# Tuning a minibinder against an MmpS family membrane protein

The target is an MmpS family membrane protein from Bacteroidota.

Target sequence: MRKLLFISIITLLFSCSKDDEPDRTMYNITYTVTATNGATINKVEYRDSQGKLIELTNVNSPWTINLNVRAGLGLEAVAYGDIPYQGSLSITAVWVPEGGDSQSETDTLGNNTPDSTINNGKVEISGRTLPD

Starting minibinder: QLYRNKGRSSEDSKILEIIAQIMQILQQLIEEIEQNGDDSPDAKLALKILRTLLEIASDIYEAIVKEAQKREREEEENQ

Co-folded model of the target and the binder:
Amino acid sequence: MRKLLFISIITLLFSCSKDDEPDRTMYNITYTVTATNGATINKVEYRDSQGKLIELTNVNSPWTINLNVRAGLGLEAVAYGDIPYQGSLSITAVWVPEGGDSQSETDTLGNNTPDSTINNGKVEISGRTLPD
Amino acid sequence: QLYRNKGRSSEDSKILEIIAQIMQILQQLIEEIEQNGDDSPDAKLALKILRTLLEIASDIYEAIVKEAQKREREEEENQ
Repeated sequence: MRKLLFISIITLLFSCSKDDEPDRTMYNITYTVTATNGATINKVEYRDSQGKLIELTNVNSPWTINLNVRAGLGLEAVAYGDIPYQGSLSITAVWVPEGGDSQSETDTLGNNTPDSTINNGKVEISGRTLPD
Repeated sequence: QLYRNKGRSSEDSKILEIIAQIMQILQQLIEEIEQNGDDSPDAKLALKILRTLLEIASDIYEAIVKEAQKREREEEENQ
């Protein structure tokens, strides 16, 4: 008998766990950063599923990541980019609570000043704690 | 003159989620072909097609985001 099958049977027999520990709501979060009309994505910062701050540089547009995050942590992602005339930089979070409907939030920064570039302009999603 | 738009949407969030999943799949396929180091004409064509699809998905994503922001501004003006 294979070891993996035996371990699986034992795990099923013990799946009737004590429910004294509270279940935590899990959220599926998708962050997406888009840069248009010559804008760049110079840097993206976000908190991963463990709450660790991750930094990525020189990112191609579009950039997207999917995370599973437990309640008590928050939405936290930031992008920086250079935004020439008529360009724009956007960051969007889509989150889906376990068994719930999806929600979204977007921050967009654009430049409508001729002959100019916004250097390292910032867009962010922050300040929202994911409830139990 | 710079401008900043913010938006929230429950109506569009499911569509945005689906498009983001498509973009992730396209990015993964591009990365797999690039990591293989295959310079054949078939590999070059596949990368061109995948990058074009990724660009289209990104444009659709942005259009949906911009429309959602426009609706939110109009709702705020009408309150």

All structures and outcomes described here are model predictions, not experimental results.

## The helices

Round 1 examines Q27->M + E62->P, and predicted binding is essentially unaffected. In the binder's first helix, M27 gives up a hydrogen bond to the backbone of target P62. In its second helix, proline trades a hydrogen bond to target T36 for contact with T34 and T36. The starting design remains the template, the best design so far.

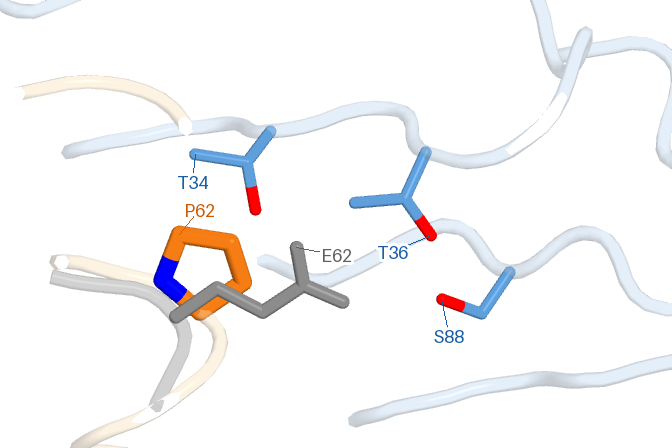
Binder E62->P beside target T34, T36 and S88, with the old side chain gray, the new one orange and the target blue. Here and below, any dashes link polar atoms that lie close in one sampled model; the text counts only contacts that most of the models share.

When S58->A + Y61->F is applied in round 2, binding should persist unchanged. Each mutation removes a hydroxyl from the second helix, yet A58 still rests against target P62, and F61 against T32 and T92. Neither hydroxyl seems essential, and the template stays.

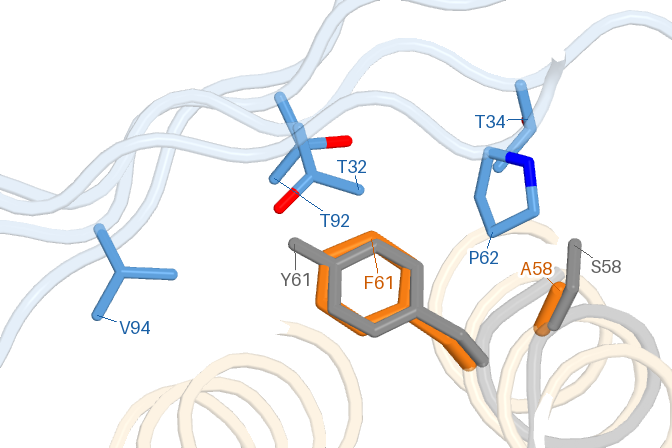
Binder S58->A + Y61->F with target T32, T34, P62, T92 and V94.

The S13->A variant of round 3 is thought to be better able to bind, and becomes the template. Near the start of the first helix, serine hydrogen-bonded to target S102 and Q103. Alanine simply nestles against S102, Q103 and S104, while binder E17 gains a hydrogen bond to S102. A small, helix-favoring residue may suit this close approach.

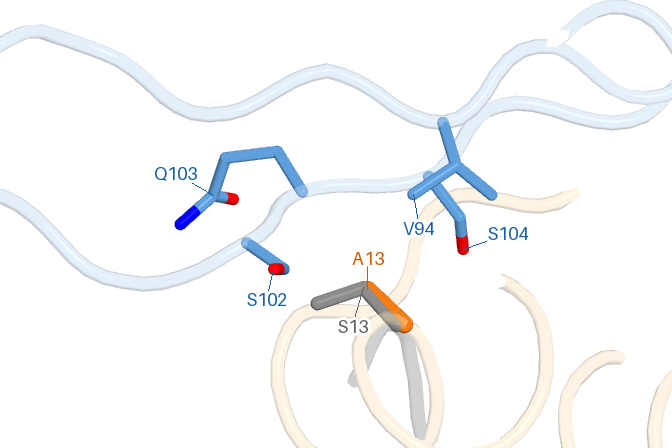
Binder S13->A with target V94, S102, Q103 and S104.

## The strand and its neighbors

In round 4, R4->Y is predicted to be a far worse binder than the template and is dropped. R4 sits on the binder strand that pairs with target residues S104 to G110. It forms a salt bridge with target D107, hydrogen-bonds to the backbone of K122 and lies against L109. Tyrosine keeps only the L109 contact, so the lost polar interactions probably explain the fall.

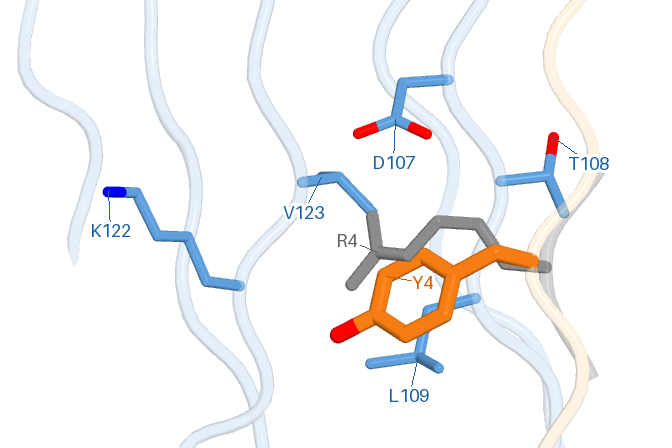
Binder R4->Y with target D107, T108, L109, K122 and V123.

Tested in round 5, Y3->V + R8->D should come out behind the template, which is retained. V3 preserves the backbone hydrogen bond to target G110 but loses contact with N111. D8 replaces repulsion from target R128 with a salt bridge, but now sits near the like-charged E105. Either mutation could be responsible.

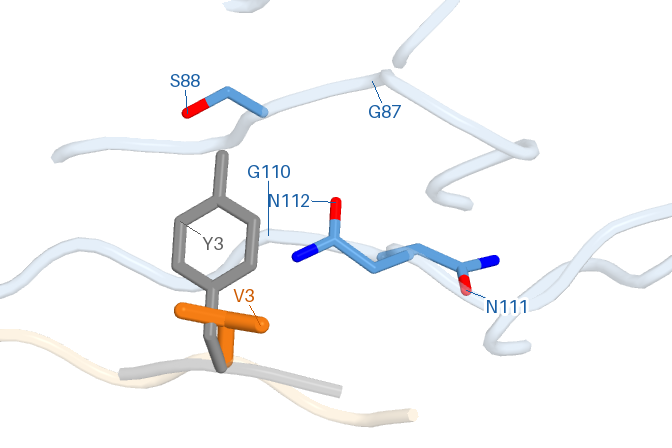
Binder Y3->V with target G87, S88, G110, N111 and N112.

In round 6, N5->E + Y61->F is expected to perform better than the template, and both mutations are carried forward. E5 keeps the backbone hydrogen bond to target T108, and F61 still covers T32 and T92, so the contacts do not explain the gain. Y61->F was part of a neutral pair earlier, which hints at E5 without isolating it.

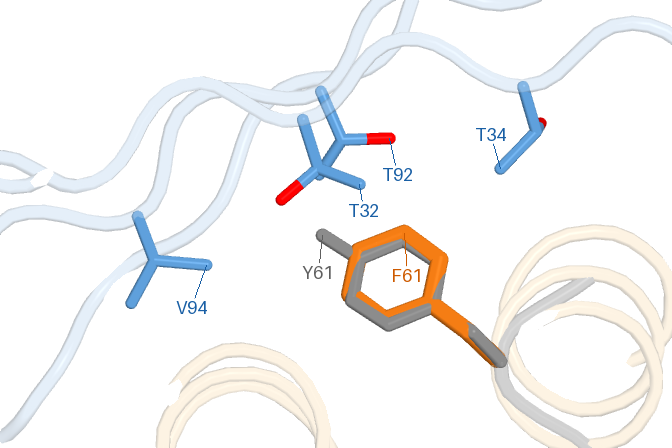
Binder Y61->F with target T32, T34, T92 and V94.

Round 7 examines R8->S, which leaves predicted binding about the same and is not kept. Arginine lay against target E105 and R128, whereas serine hardly reaches either. Losing that contact may be offset by relief from the repulsion between the arginines.

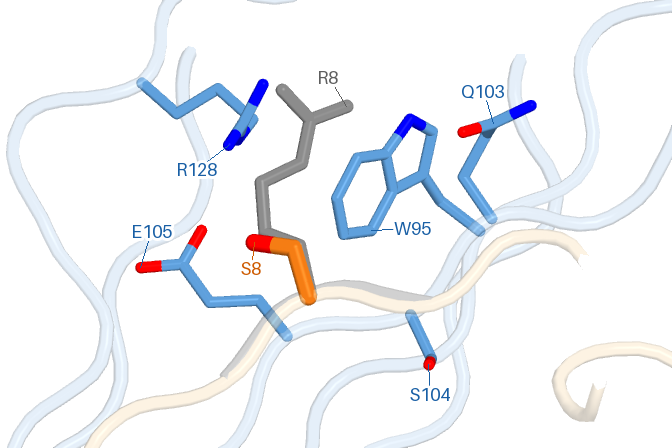
Binder R8->S with target W95, Q103, S104, E105 and R128.

With L2->Q + G7->T in round 8, binding should strengthen, and this becomes the template. Q2 settles against target I118, which leucine only grazed in the previous template. T7 retains the backbone hydrogen bond to target T106, and threonine favors a strand far more than flexible glycine does. Either or both could contribute.

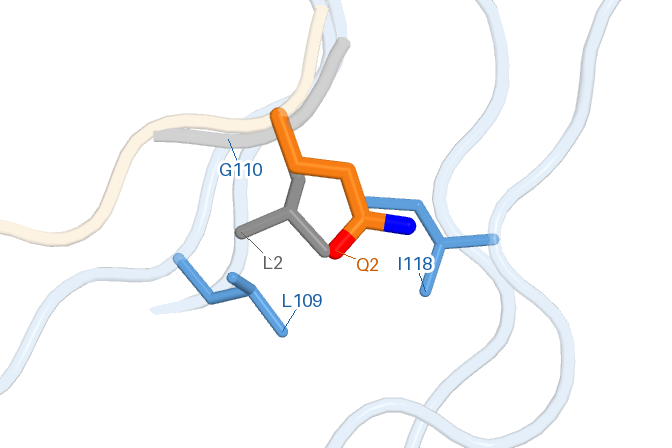
Binder L2->Q with target L109, G110 and I118.

## The connecting loop and nearby helices

In round 9, S10->R + Q24->M is thought to leave the binder just as able to bind. From the loop after the strand, R10 reaches out to hydrogen-bond with target Q103. On the first helix, M24 extends its contact from target T64 to I65 and N66. The added contacts bring no clear benefit, so the template stands.

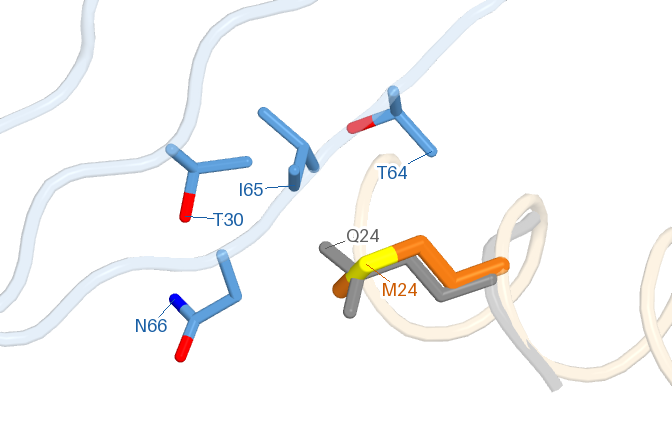
Binder Q24->M with target T30, T64, I65 and N66.

Round 10 gives A13->L + F61->N, a far worse binder by prediction, and it is discarded. L13 loses alanine's snug fit against target S102 to S104, keeping just a backbone hydrogen bond to S102. N61 leaves T92 and scarcely meets T32. The pose also shifts, bringing binder D12 near the like-charged target D101. Crowding at 13 and lost aromatic cover at 61 are both plausible causes.

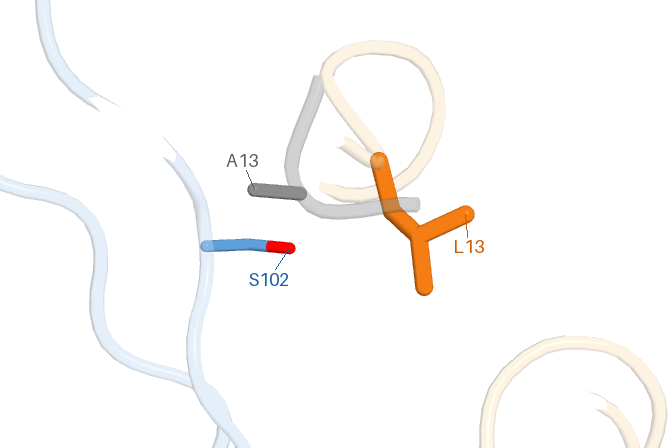
Binder A13->L near target S102, with the old binder laid onto the new pose.

If S10->N is tested, as in round 11, it should finish level with the template. Asparagine leans on target Q103, which serine only brushed. This loop position appears tolerant, and serine stays.

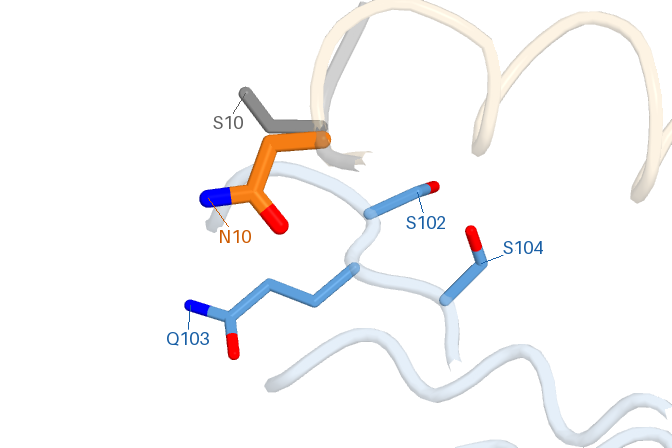
Binder S10->N with target S102, Q103 and S104.

## Along the paired strand

The S9->T + V65->Q form of round 12 is predicted to perform worse than the template and is set aside. T9 keeps the backbone pairing with target S104 but loses a further hydrogen bond to that residue. On the second helix, Q65 exchanges valine's nonpolar contact with target T106 for hydrogen bonds to T92 and T106. These may not repay the cost of shedding water, though neither mutation is tested alone.

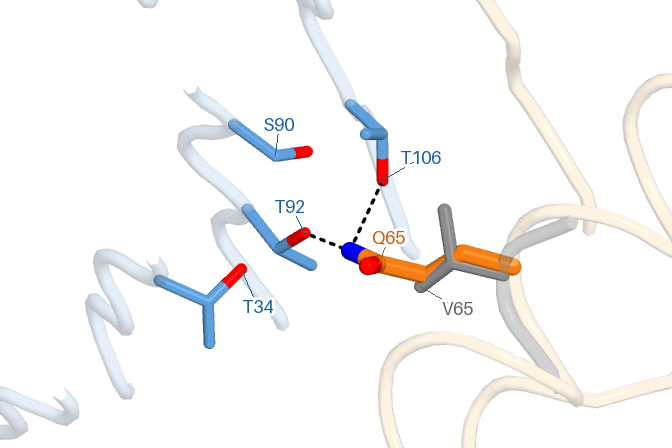
Binder V65->Q with target T34, S90, T92 and T106.

Round 13 examines Y3->A, and modelled binding is unaffected, so the template remains. Alanine loses the ring's contacts with target G110 and N112 but holds the backbone hydrogen bond to G110. The backbone seems to matter more than the side chain here, so losing the ring alone is an unlikely explanation for round 5.

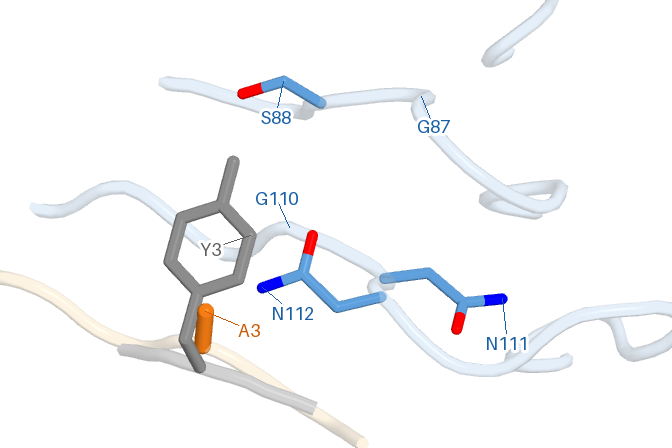
Binder Y3->A with target G87, S88, G110, N111 and N112.

When R8->H + L54->I is applied in round 14, binding should hold steady. H8 gives up the salt bridge to target E105, escapes the repulsion from R128, and instead touches W95 and hydrogen-bonds to Q103. On the second helix, I54 meets target P62 as leucine did. Neither mutation is adopted.

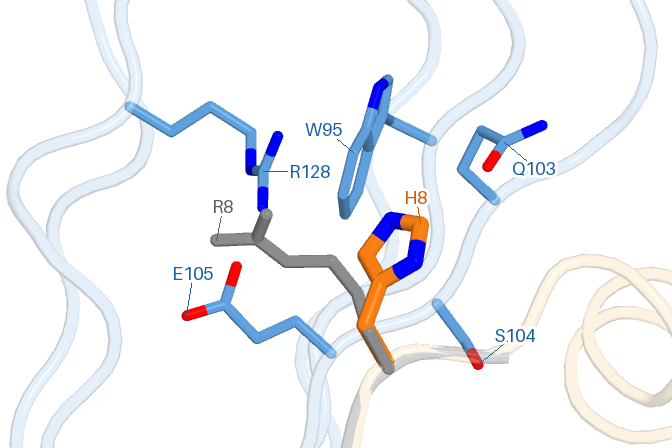
Binder R8->H with target W95, Q103, S104, E105 and R128.

## The face of the target sheet

The E17->F + S58->G variant of round 15 is thought to be better able to bind, and becomes the template. Glutamate touched target V94 and hydrogen-bonded to S102. Phenylalanine spreads across N28, T30, V94 and V96, where valine and threonine methyl groups offer a nonpolar surface. G58 nearly loses contact with target P62, while binder A20 and M23 gain contacts at T30, T32 and T64. The ring may fit better and glycine may let the helices settle closer, but their effects are not separated.

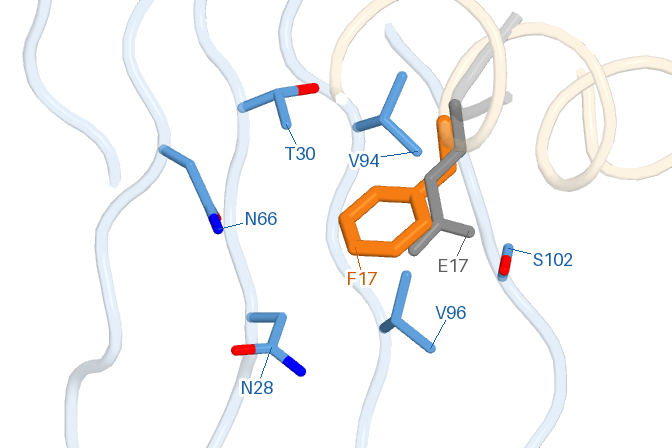
Binder E17->F with target N28, T30, N66, V94, V96 and S102.

In round 16, R8->S + F17->Y is predicted to be as good a binder as the template, which is kept. Y17 covers the same target residues as phenylalanine, suggesting that the patch accepts either ring. S8 again avoids the repulsion from target R128 while making little contact.

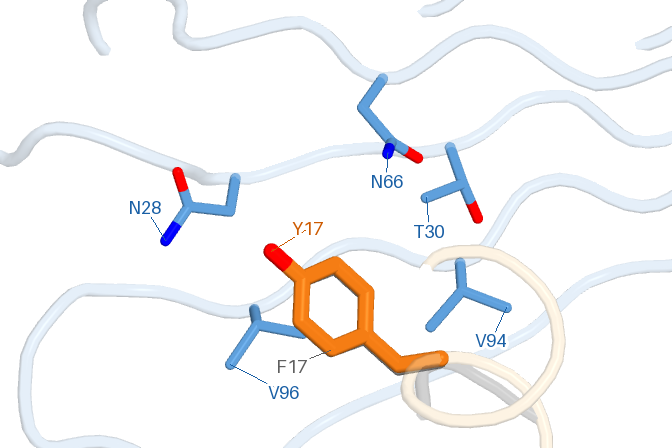
Binder F17->Y with target N28, T30, N66, V94 and V96.

Tested in round 17, Q35->E + E62->M should come out level with the template and is not carried forward. Binder position 35 has no lasting target contact in either form. M62 swaps a hydrogen bond to target T34 and contact with T36 for contact with T34 and S90. As in round 1, glutamate appears replaceable here.

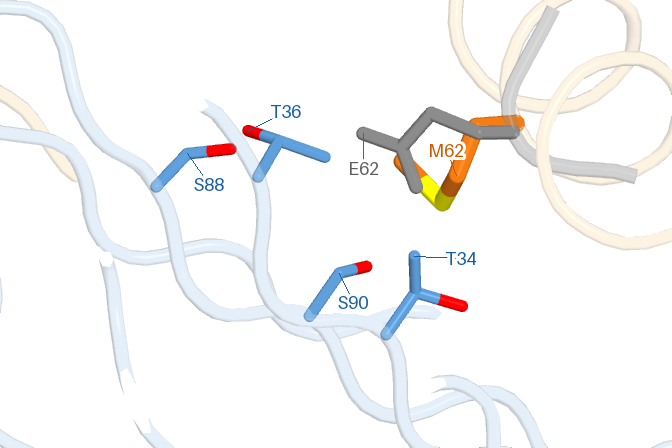
Binder E62->M with target T34, T36, S88 and S90.

In round 18, A20->T + Q27->H is expected to perform worse than the template and is dropped. T20 still meets target T30, but its branched side chain is less suited to a helix. H27 hydrogen-bonds to the backbone of target P62 instead of T64 and loses contact with W63. Either change might unsettle the first helix's fit.

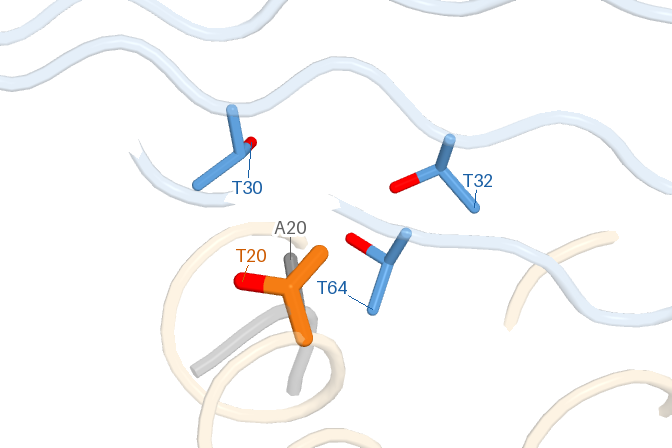
Binder A20->T with target T30, T32 and T64.

## What the target wants

The best design is the template from round 15, carrying L2->Q + N5->E + G7->T + S13->A + E17->F + S58->G + Y61->F. It is predicted to bind far better than the starting design, with a confidently modelled interface.

Final sequence: QQYREKTRSSEDAKILFIIAQIMQILQQLIEEIEQNGDDSPDAKLALKILRTLLEIAGDIFEAIVKEAQKREREEEENQ

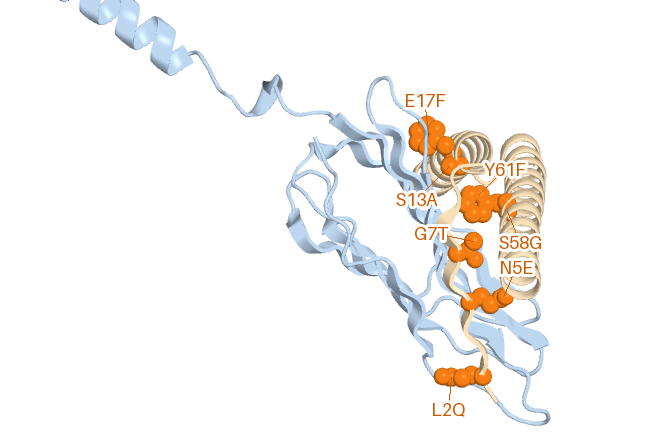
The final complex, with the target pale blue, the binder pale orange and side chains that differ from the start shown as orange spheres.

The predictions favor a binder strand whose positions 3, 5, 7 and 9 pair through the backbone with target G110, T108, T106 and S104. Arginine at binder position 4, reaching target D107 and K122, is the clearest side-chain requirement. Q2, E5 and T7 are favored too, though each arrived with a partner mutation.

On the helices, the predictions favor small alanine at 13 against target S102 to S104, an aromatic ring at 17 over V94 and V96, and another at 61 over T32 and T92. Binder A20, Q27 and V65 are worth retaining, and G58 is compatible with the best fit. Positions 3, 8, 10 and 62 accept several side chains, and extra contacts at 8 or 10 bring no clear predicted gain.

The models argue most strongly against tyrosine at 4, and against a bulky residue at 13 combined with a small polar one at 61. The pairs Y3->V + R8->D, S9->T + V65->Q and A20->T + Q27->H are also disfavored, even though some create a new salt bridge or hydrogen bond.